# Nanobody design against an RNase III domain-containing protein

The target is an RNase III domain-containing protein from Stephania.

Target sequence: MKLSPILFLLSLASLSSLAHGRSSPFDLALQSLQAKIEYKFVNIDLLRRAATHSSYSRANNRALSVLGSNLLSTIASLRCLDNNIDATPLDLSRAIVNADSVANCAAVGFSLGLDEVIRVAAAETDSKSPSIVCGAFRAVLGAVALDSGKLDRAAEVFWALSPPKPSDV

Starting nanobody sequence: QVQLVESGGGLVQPGRSLRLSCAASGYTVSIYIMAWYRQAPGKQRELVASISKDGSTNYADSVKGRFTISRDNGKNTVYLQMNSLKPEDTAVYYCNVVFDDYWGQGTQVTVSS

Backbone model:
């Protein structure tokens, strides 16, 4: 009995599907990142985009990073007033600057291992740069908000990563 | 009271070592991302090292291989071991919870002959 070309092609498709079932190193890193941020994406392509620097692809994280920066300002403002409704405009300004500073933003990004995840053009771009790591972290928050449709979900992700210090009150 | 107190700075010769300490009271360092920063005169504050909740660490390129951040949960203290010190490491060193906007006095590290 001769195996038909159709059965052979289905066997090759099964092997190809098994090979495609193995995640690339990048895809494995994205799975690990979802675990670290305690958020599972409905549209994983949003997270792929968030982890892609503009040097690597035209489909990159710049727009998501803008959204993430705005989210950080809002989250910091809400947190500041939630802790102390009598907080001054100066208190809010300090909280916003602190929450969206490259140094602090990058520290969270480094704690997530984003410097090892971000796709960059290898020869010219340092994925360990604080500005690149910070941009990707902002983009991750933007991606969570877009994927969930909820700003609150991005805030929850942020505070799980960087819990506020206890109040003196 | 909630406090972070930096200590261990001093004047040392190039090639020597210092260990900075960041003693916390009023909060538990192990549930935060803790970081060391430094600021030289006329320069912006820069990230030096960070330690995450799970203990993973990261370093600025300028200090990688020379500095080690660590945490002692029993003492509620974060450390920065600074080896092979260079004149460019001269700065005030600050410890903080990431995203906190209250800074301690810091500890001065001066590396000169």
């Amino acid at each position: 009995m001769k195996l038909s070309p159709i059965l052979f092609l289905l066997s090759l498709a099964s092997l190809s599907s098994l090979a495609h079932g193995r995640s690339s190193p990048f895809d494995l890193a994205l799975q690990s990142l979802q675990a670290k941020i305690e958020y599972k994406f409905v549209n994983i392509d949003l997270l792929r985009r968030a982890a892609t620097h503009s040097s690597y692809s035209r489909a990159n994280n710049r727009a998501l990073s803008v959204l993430g920066s705005n989210l950080l300002s809002t989250i910091a403002s809400l947190r500041c007033l939630d802790n102390n409704i009598d907080a001054t405009p100066l208190d809010l300004s300090r909280a916003i600057v602190n929450a969206d500073s490259v140094a602090n933003c990058a520290a969270v990004g480094f704690s997530l291992g984003l410097d090892e995840v971000i796709r960059v053009a290898a020869a010219e771009t340092d994925s360990k740069s604080p500005s690149i790591v910070c941009g990707a972290f902002r983009a991750v928050l933007g991606a969570v908000a877009l994927d969930s449709g909820k700003l609150d979900r991005a805030a929850e992700v942020f505070w799980a990563l960087s819990p506020p210090k206890p109040s003196d009150v | 009271q909630v406090q972070l107190v930096e200590s261990g700075g001093g004047l040392v010769q190039p090639g020597r070592s210092l260990r900075l300490s960041c003693a916390a009271s009023g909060y538990t360092v192990s549930i935060y991302i803790m970081a060391w920063y430094r600021q030289a005169p006329g320069k912006q504050r820069e990230l030096v090292a960070s330690i995450s909740k799970d203990g993973s660490t990261n370093y600025a390129d300028s200090v990688k291989g020379r500095f080690t951040i660590s945490r002692d949960n029993g003492k509620n203290t974060v450390y920065l071991q600074m080896n092979s010190l260079k004149p460019e490491d001269t700065a005030v060193y600050y410890c903080n919870v990431v995203f906190d906007d209250y800074w301690g006095q810091g500890t001065q590290v001066t590396v000169s002959s």

All structures here are modelled, so every effect on binding is a prediction rather than a measurement.

## 1. N58Y + F99M

In the starting design, our first reference, binder N58 in CDR2 rests against target F110. Binder F99 in CDR3 contacts target A99, N104, C105, V108 and F158, with a backbone hydrogen bond to N98. In silico, the two changes should raise affinity, and this mutant becomes the reference.

Y58 reaches target P130 as well as F110. M99 retains target A99, N104 and F158, while its backbone bond moves to R79. A broader ring at 58 or a more flexible hydrophobe at 99 may fit better, but their contributions cannot be separated.

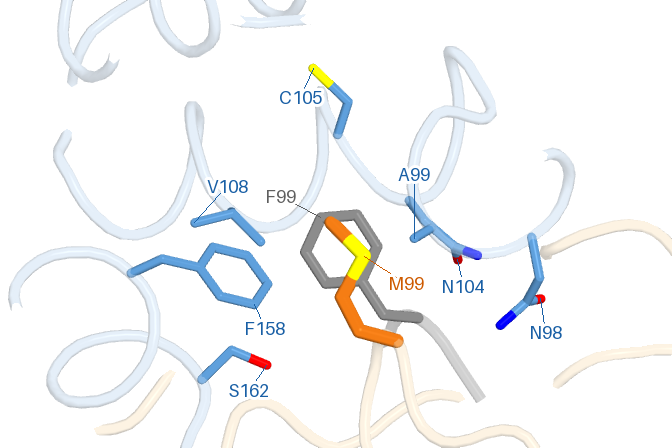
F99M is shown near target A99, N104 and F158, with the old side chain gray, the new one orange and target residues blue. In every panel, a dashed line is a polar contact in that particular model; the text counts only contacts that most of the models share.

## 2. I33V + D100E

Binder I33 in CDR1 lies against target V108 and S111, while D100 in CDR3 forms a salt bridge with target K165. Predicted binding places this mutant below the reference, which stands.

The shorter V33 only grazes the target, and E100 bridges to target R79 instead of K165. Either looser packing or the redirected charge could be responsible.

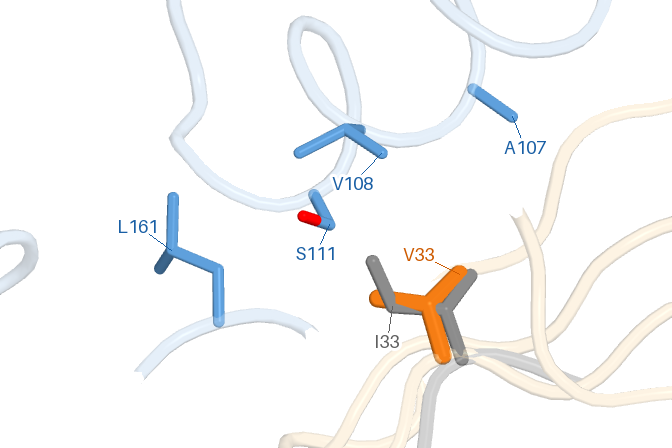
I33V is shown with target A107, V108, S111 and L161.

## 3. Y27Q + Y102Q

Binder Y27 in CDR1 contacts target loop residues K165 and P166, and Y102 in CDR3 also meets K165. Modelled affinity is roughly maintained, and the reference is kept.

Q27 makes little contact, but Q102 gains a backbone hydrogen bond to target K165, which binder N96 and V97 now also engage. These gains may offset the lost aromatic packing.

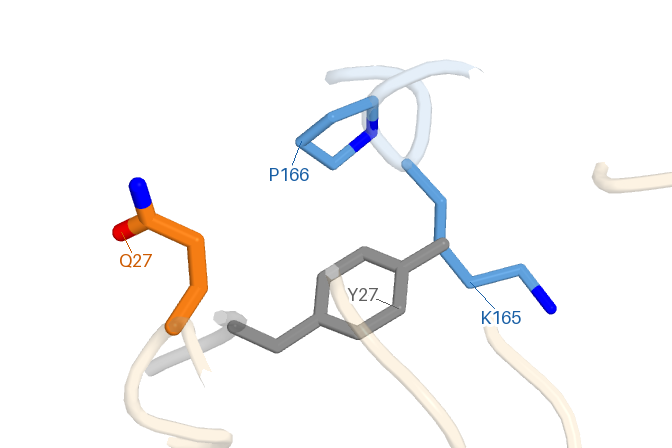
Y27Q is shown beside target K165 and P166.

## 4. G26E + K53T

Binder G26 in CDR1 brushes target P166, and K53 in CDR2 hydrogen-bonds to the backbone of target A160. Binding after these changes is predicted to be reduced, so neither is retained.

Neither new residue holds a steady contact. Threonine is probably too short to replace the lysine's bond, although losing a flexible glycine may also matter.

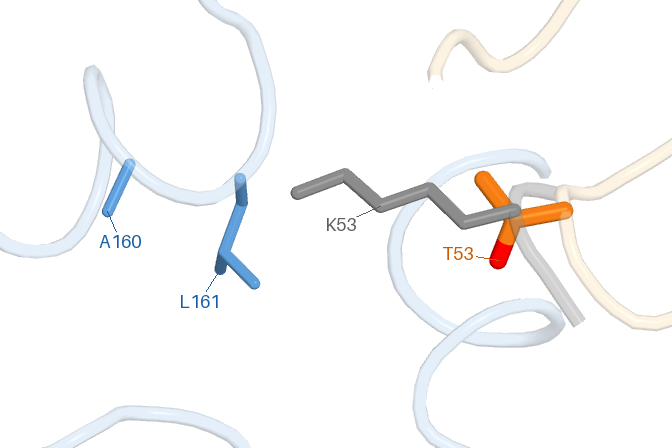
K53T is shown with target A160 and L161.

## 5. Y27E + D100Q

Binder Y27 and D100 both contact target K165, through packing and a salt bridge respectively. It would seem that the pair leaves computed affinity lower, and the reference stands.

E27 has no persistent partner. Q100 keeps a backbone bond to target N98 and adds a hydrogen bond to the backbone of target P163, but cannot form the salt bridge. Since another mutant tolerates losing Y27, the missing charge at 100 is a plausible cause, though E27 may contribute.

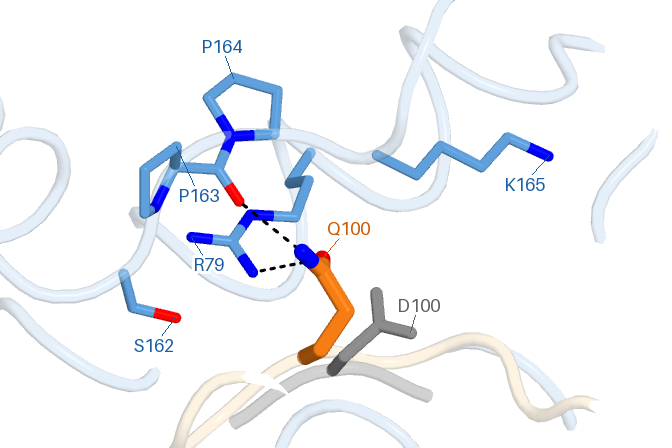
D100Q is shown near target R79, P163 and K165.

## 6. S52N + Y102H

Binder S52 in CDR2 sits against target S111, and Y102 against target K165. Our calculations indicate that these changes disfavor complex formation, and both are dropped.

N52 adds a hydrogen bond to the backbone of target S111, while H102 largely withdraws from K165. The new bond may not repay the cost of stripping water from a larger polar group.

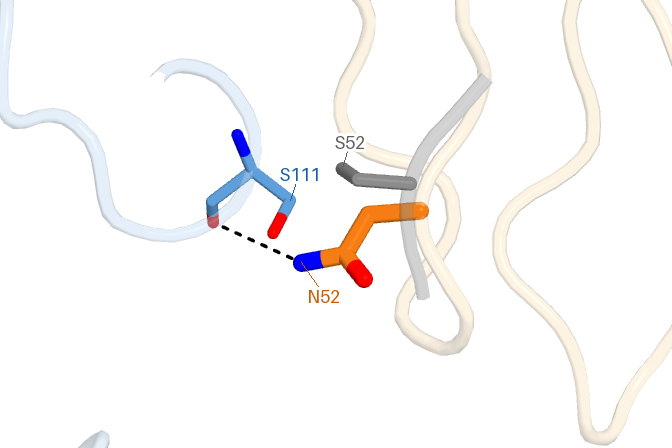
S52N is shown beside target S111.

## 7. Y27S + I33F

Binder Y27 lies along target K165 and P166, while I33 meets the helical target residues V108 and S111. In silico, this mutant should lower affinity sharply, and it is discarded.

The model finds no reliable placement for the binder, so new contacts cannot be described. Phenylalanine may crowd the helix while serine gives up loop packing, but this is conjecture.

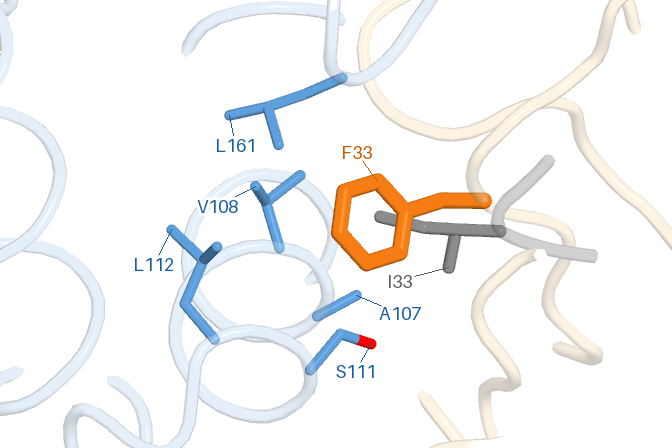
I33F is shown with target A107, V108, S111, L112 and L161.

## 8. Y32L + I33L

In CDR1, binder Y32 contacts target P163, and I33 contacts target V108 and S111. Predicted binding falls below that of the reference, which is kept.

L33 retains both partners and adds target A107, but L32 loses steady contact. Binder Y27 also parts from target K165, and binder K53 loses its bond to target A160. A weaker hold on this stretch of the target may outweigh the added helix packing.

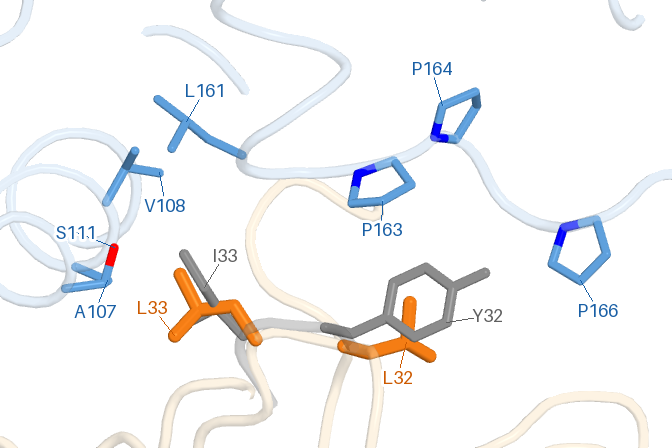
Y32L + I33L is shown near target V108, S111 and P163.

## 9. I31L + D101E

Binder I31 in CDR1 grazes target P163, and D101 in CDR3 lightly touches target A95 and N98. Modelled affinity improves, and this mutant becomes the reference.

Both residues remain peripheral, although E101 also brushes target R79, C80 and N83. Elsewhere, target K165 gains a hydrogen bond from binder N96 and packing from binder V97. CDR3 may settle more favorably, but the same contacts appear in mutant 3 without a net gain, so they do not fully explain the result.

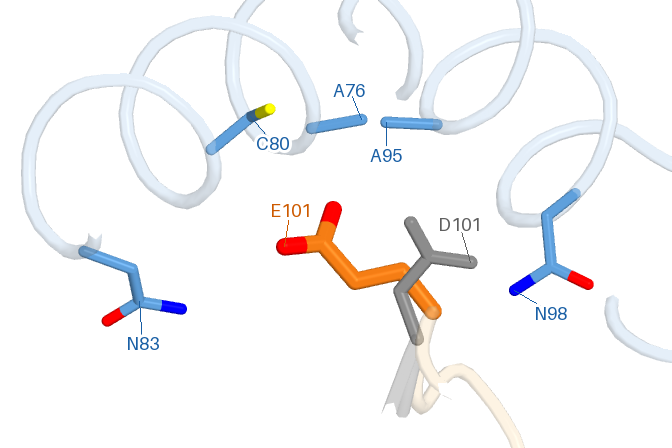
D101E is shown near target C80, N83, A95 and N98.

## 10. K53R + S56T

Binder K53 bonds to the backbone of target A160, whereas S56, also in CDR2, has no lasting contact. Binding after these changes is predicted to be about the same, and they are not carried forward.

R53 bonds to the backbones of target A160 and L161 and leans on L161, while T56 remains unengaged. Arginine appears to be an adequate substitute as a long hydrogen-bond donor.

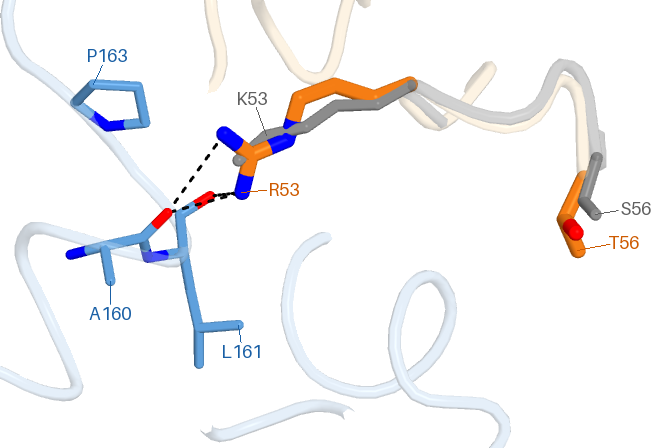
K53R + S56T is shown with target A160, L161 and P163.

## 11. S52A + K53R

Binder S52 touches target S111, and K53 bonds to target A160. The pair would seem to leave computed affinity lower, so the reference stands.

Both contacts survive, but binder N96 loses its bond to target K165. Because K53R is tolerated in mutant 10, S52A is the likelier cause, although its own contacts do not show why.

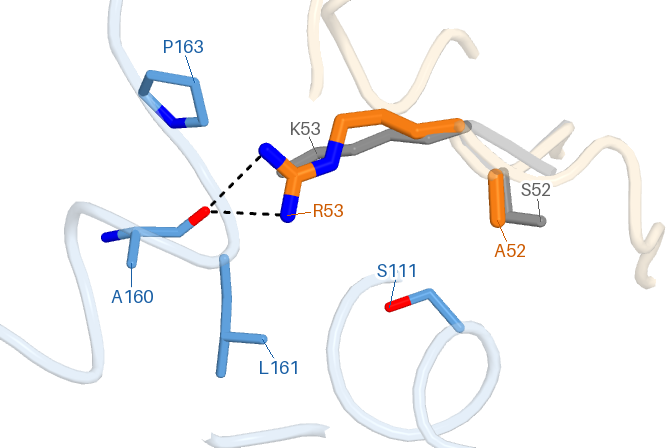
S52A + K53R is shown near target S111, A160 and L161.

## 12. Y58R + Y102V

Binder Y58 rests on target F110, while Y102 now only skims target N83 and K165. Our calculations indicate that the changes are about neutral toward complex formation, and the reference is kept.

R58 preserves the F110 contact and adds a salt bridge to target D115, while V102 stays marginal. Arginine's long side chain can probably stand in for the ring, with no evident net benefit from the charge pair.

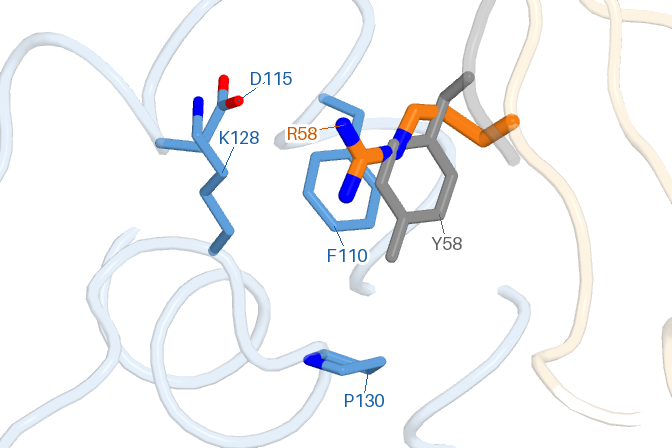
Y58R is shown with target F110, D115, K128 and P130.

## 13. L31T + V98T

Binder L31 brushes target P163. V98 in CDR3 nestles against target N104 and A107, with a backbone hydrogen bond to S162. In silico, this mutant should lower affinity greatly, and it is rejected.

T31 has no steady contact, and T98 keeps target A107 and S162 but loses N104. Threonine resembles valine in shape, so placing a hydroxyl in a packed site may be the main cost, though L31T cannot be excluded.

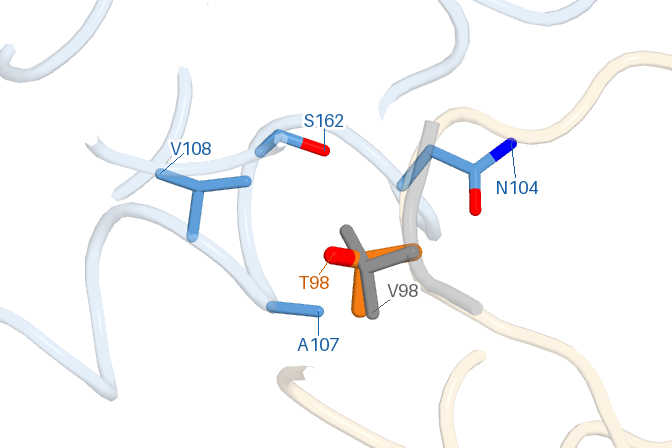
V98T is shown with target N104, A107, V108 and S162.

## 14. Y58G + D100N

Binder Y58 covers target F110, while D100 pairs with target K165 and makes a backbone bond to target N98. Predicted binding places the mutant far below the reference, which stands.

G58 scarcely reaches F110, and N100 loses both polar interactions. Binder N96 and V97 also release target K165. Weakening two separate patches at once probably accounts for the size of the drop.

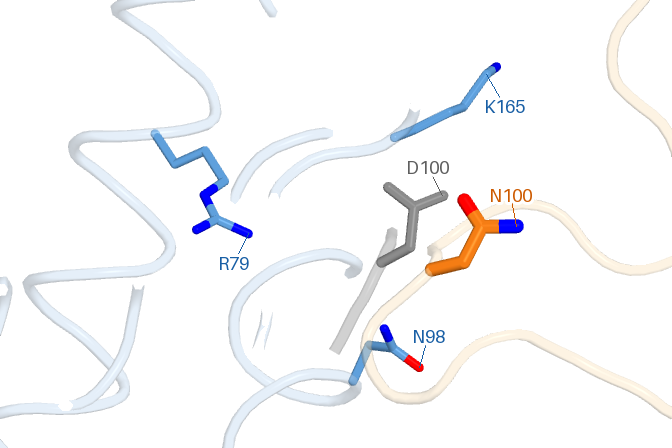
D100N is shown with target R79, N98 and K165.

## 15. S52N + V97T

Binder S52 contacts target S111, and V97 in CDR3 lies against target K165. Modelled affinity worsens greatly, and neither change is kept.

N52 again bonds to the backbone of target S111, and T97 still meets K165, so the contacts do not explain the loss. S52N also features in the unfavorable mutant 6, and the larger drop here may reflect added polarity at 97.

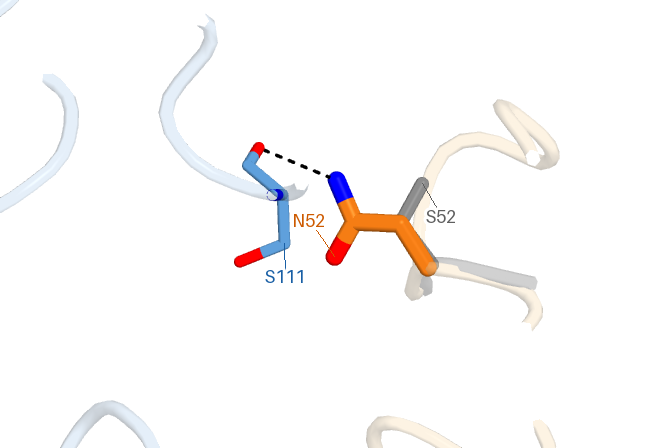
S52N is shown next to target S111.

## What the target favors

The best design is mutant 9, which carries I31L + N58Y + F99M + D101E. It is predicted to bind better than the start, with moderate confidence in the modelled interface.

Final sequence: QVQLVESGGGLVQPGRSLRLSCAASGYTVSLYIMAWYRQAPGKQRELVASISKDGSTYYADSVKGRFTISRDNGKNTVYLQMNSLKPEDTAVYYCNVVMDEYWGQGTQVTVSS

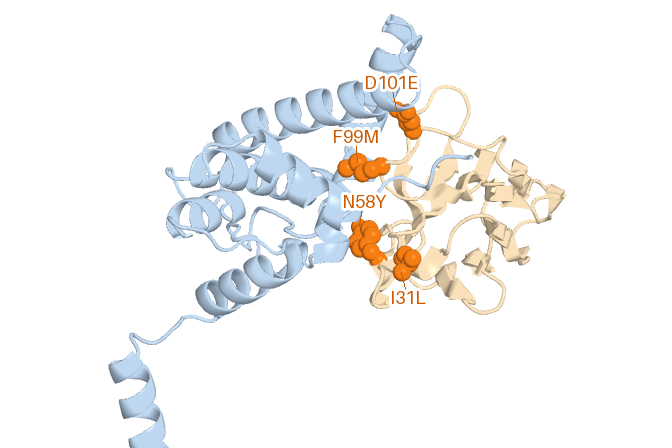
The final complex is shown with the target pale blue, the binder pale orange and side chains that differ from the start as orange spheres.

The predictions favor a binder whose CDR3 joins the target's helical surface to its loop around K165, using nonpolar V97, V98 and M99 followed by a short acidic side chain, D100. Around this core they favor tyrosine at binder position 32, isoleucine at 33, serine at 52, lysine or arginine at 53, and a residue at 58 large enough to cover target F110, such as tyrosine or arginine. Binder L31 and E101 are favored as a pair despite their light contacts, while position 102 tolerates glutamine or valine.

The predictions argue against neutralizing or lengthening binder D100, resizing I33, replacing S52, shortening K53, removing the side chain at 58, or introducing a hydroxyl at 97 or 98. Because every mutant combines two changes, these single-position preferences remain inferences.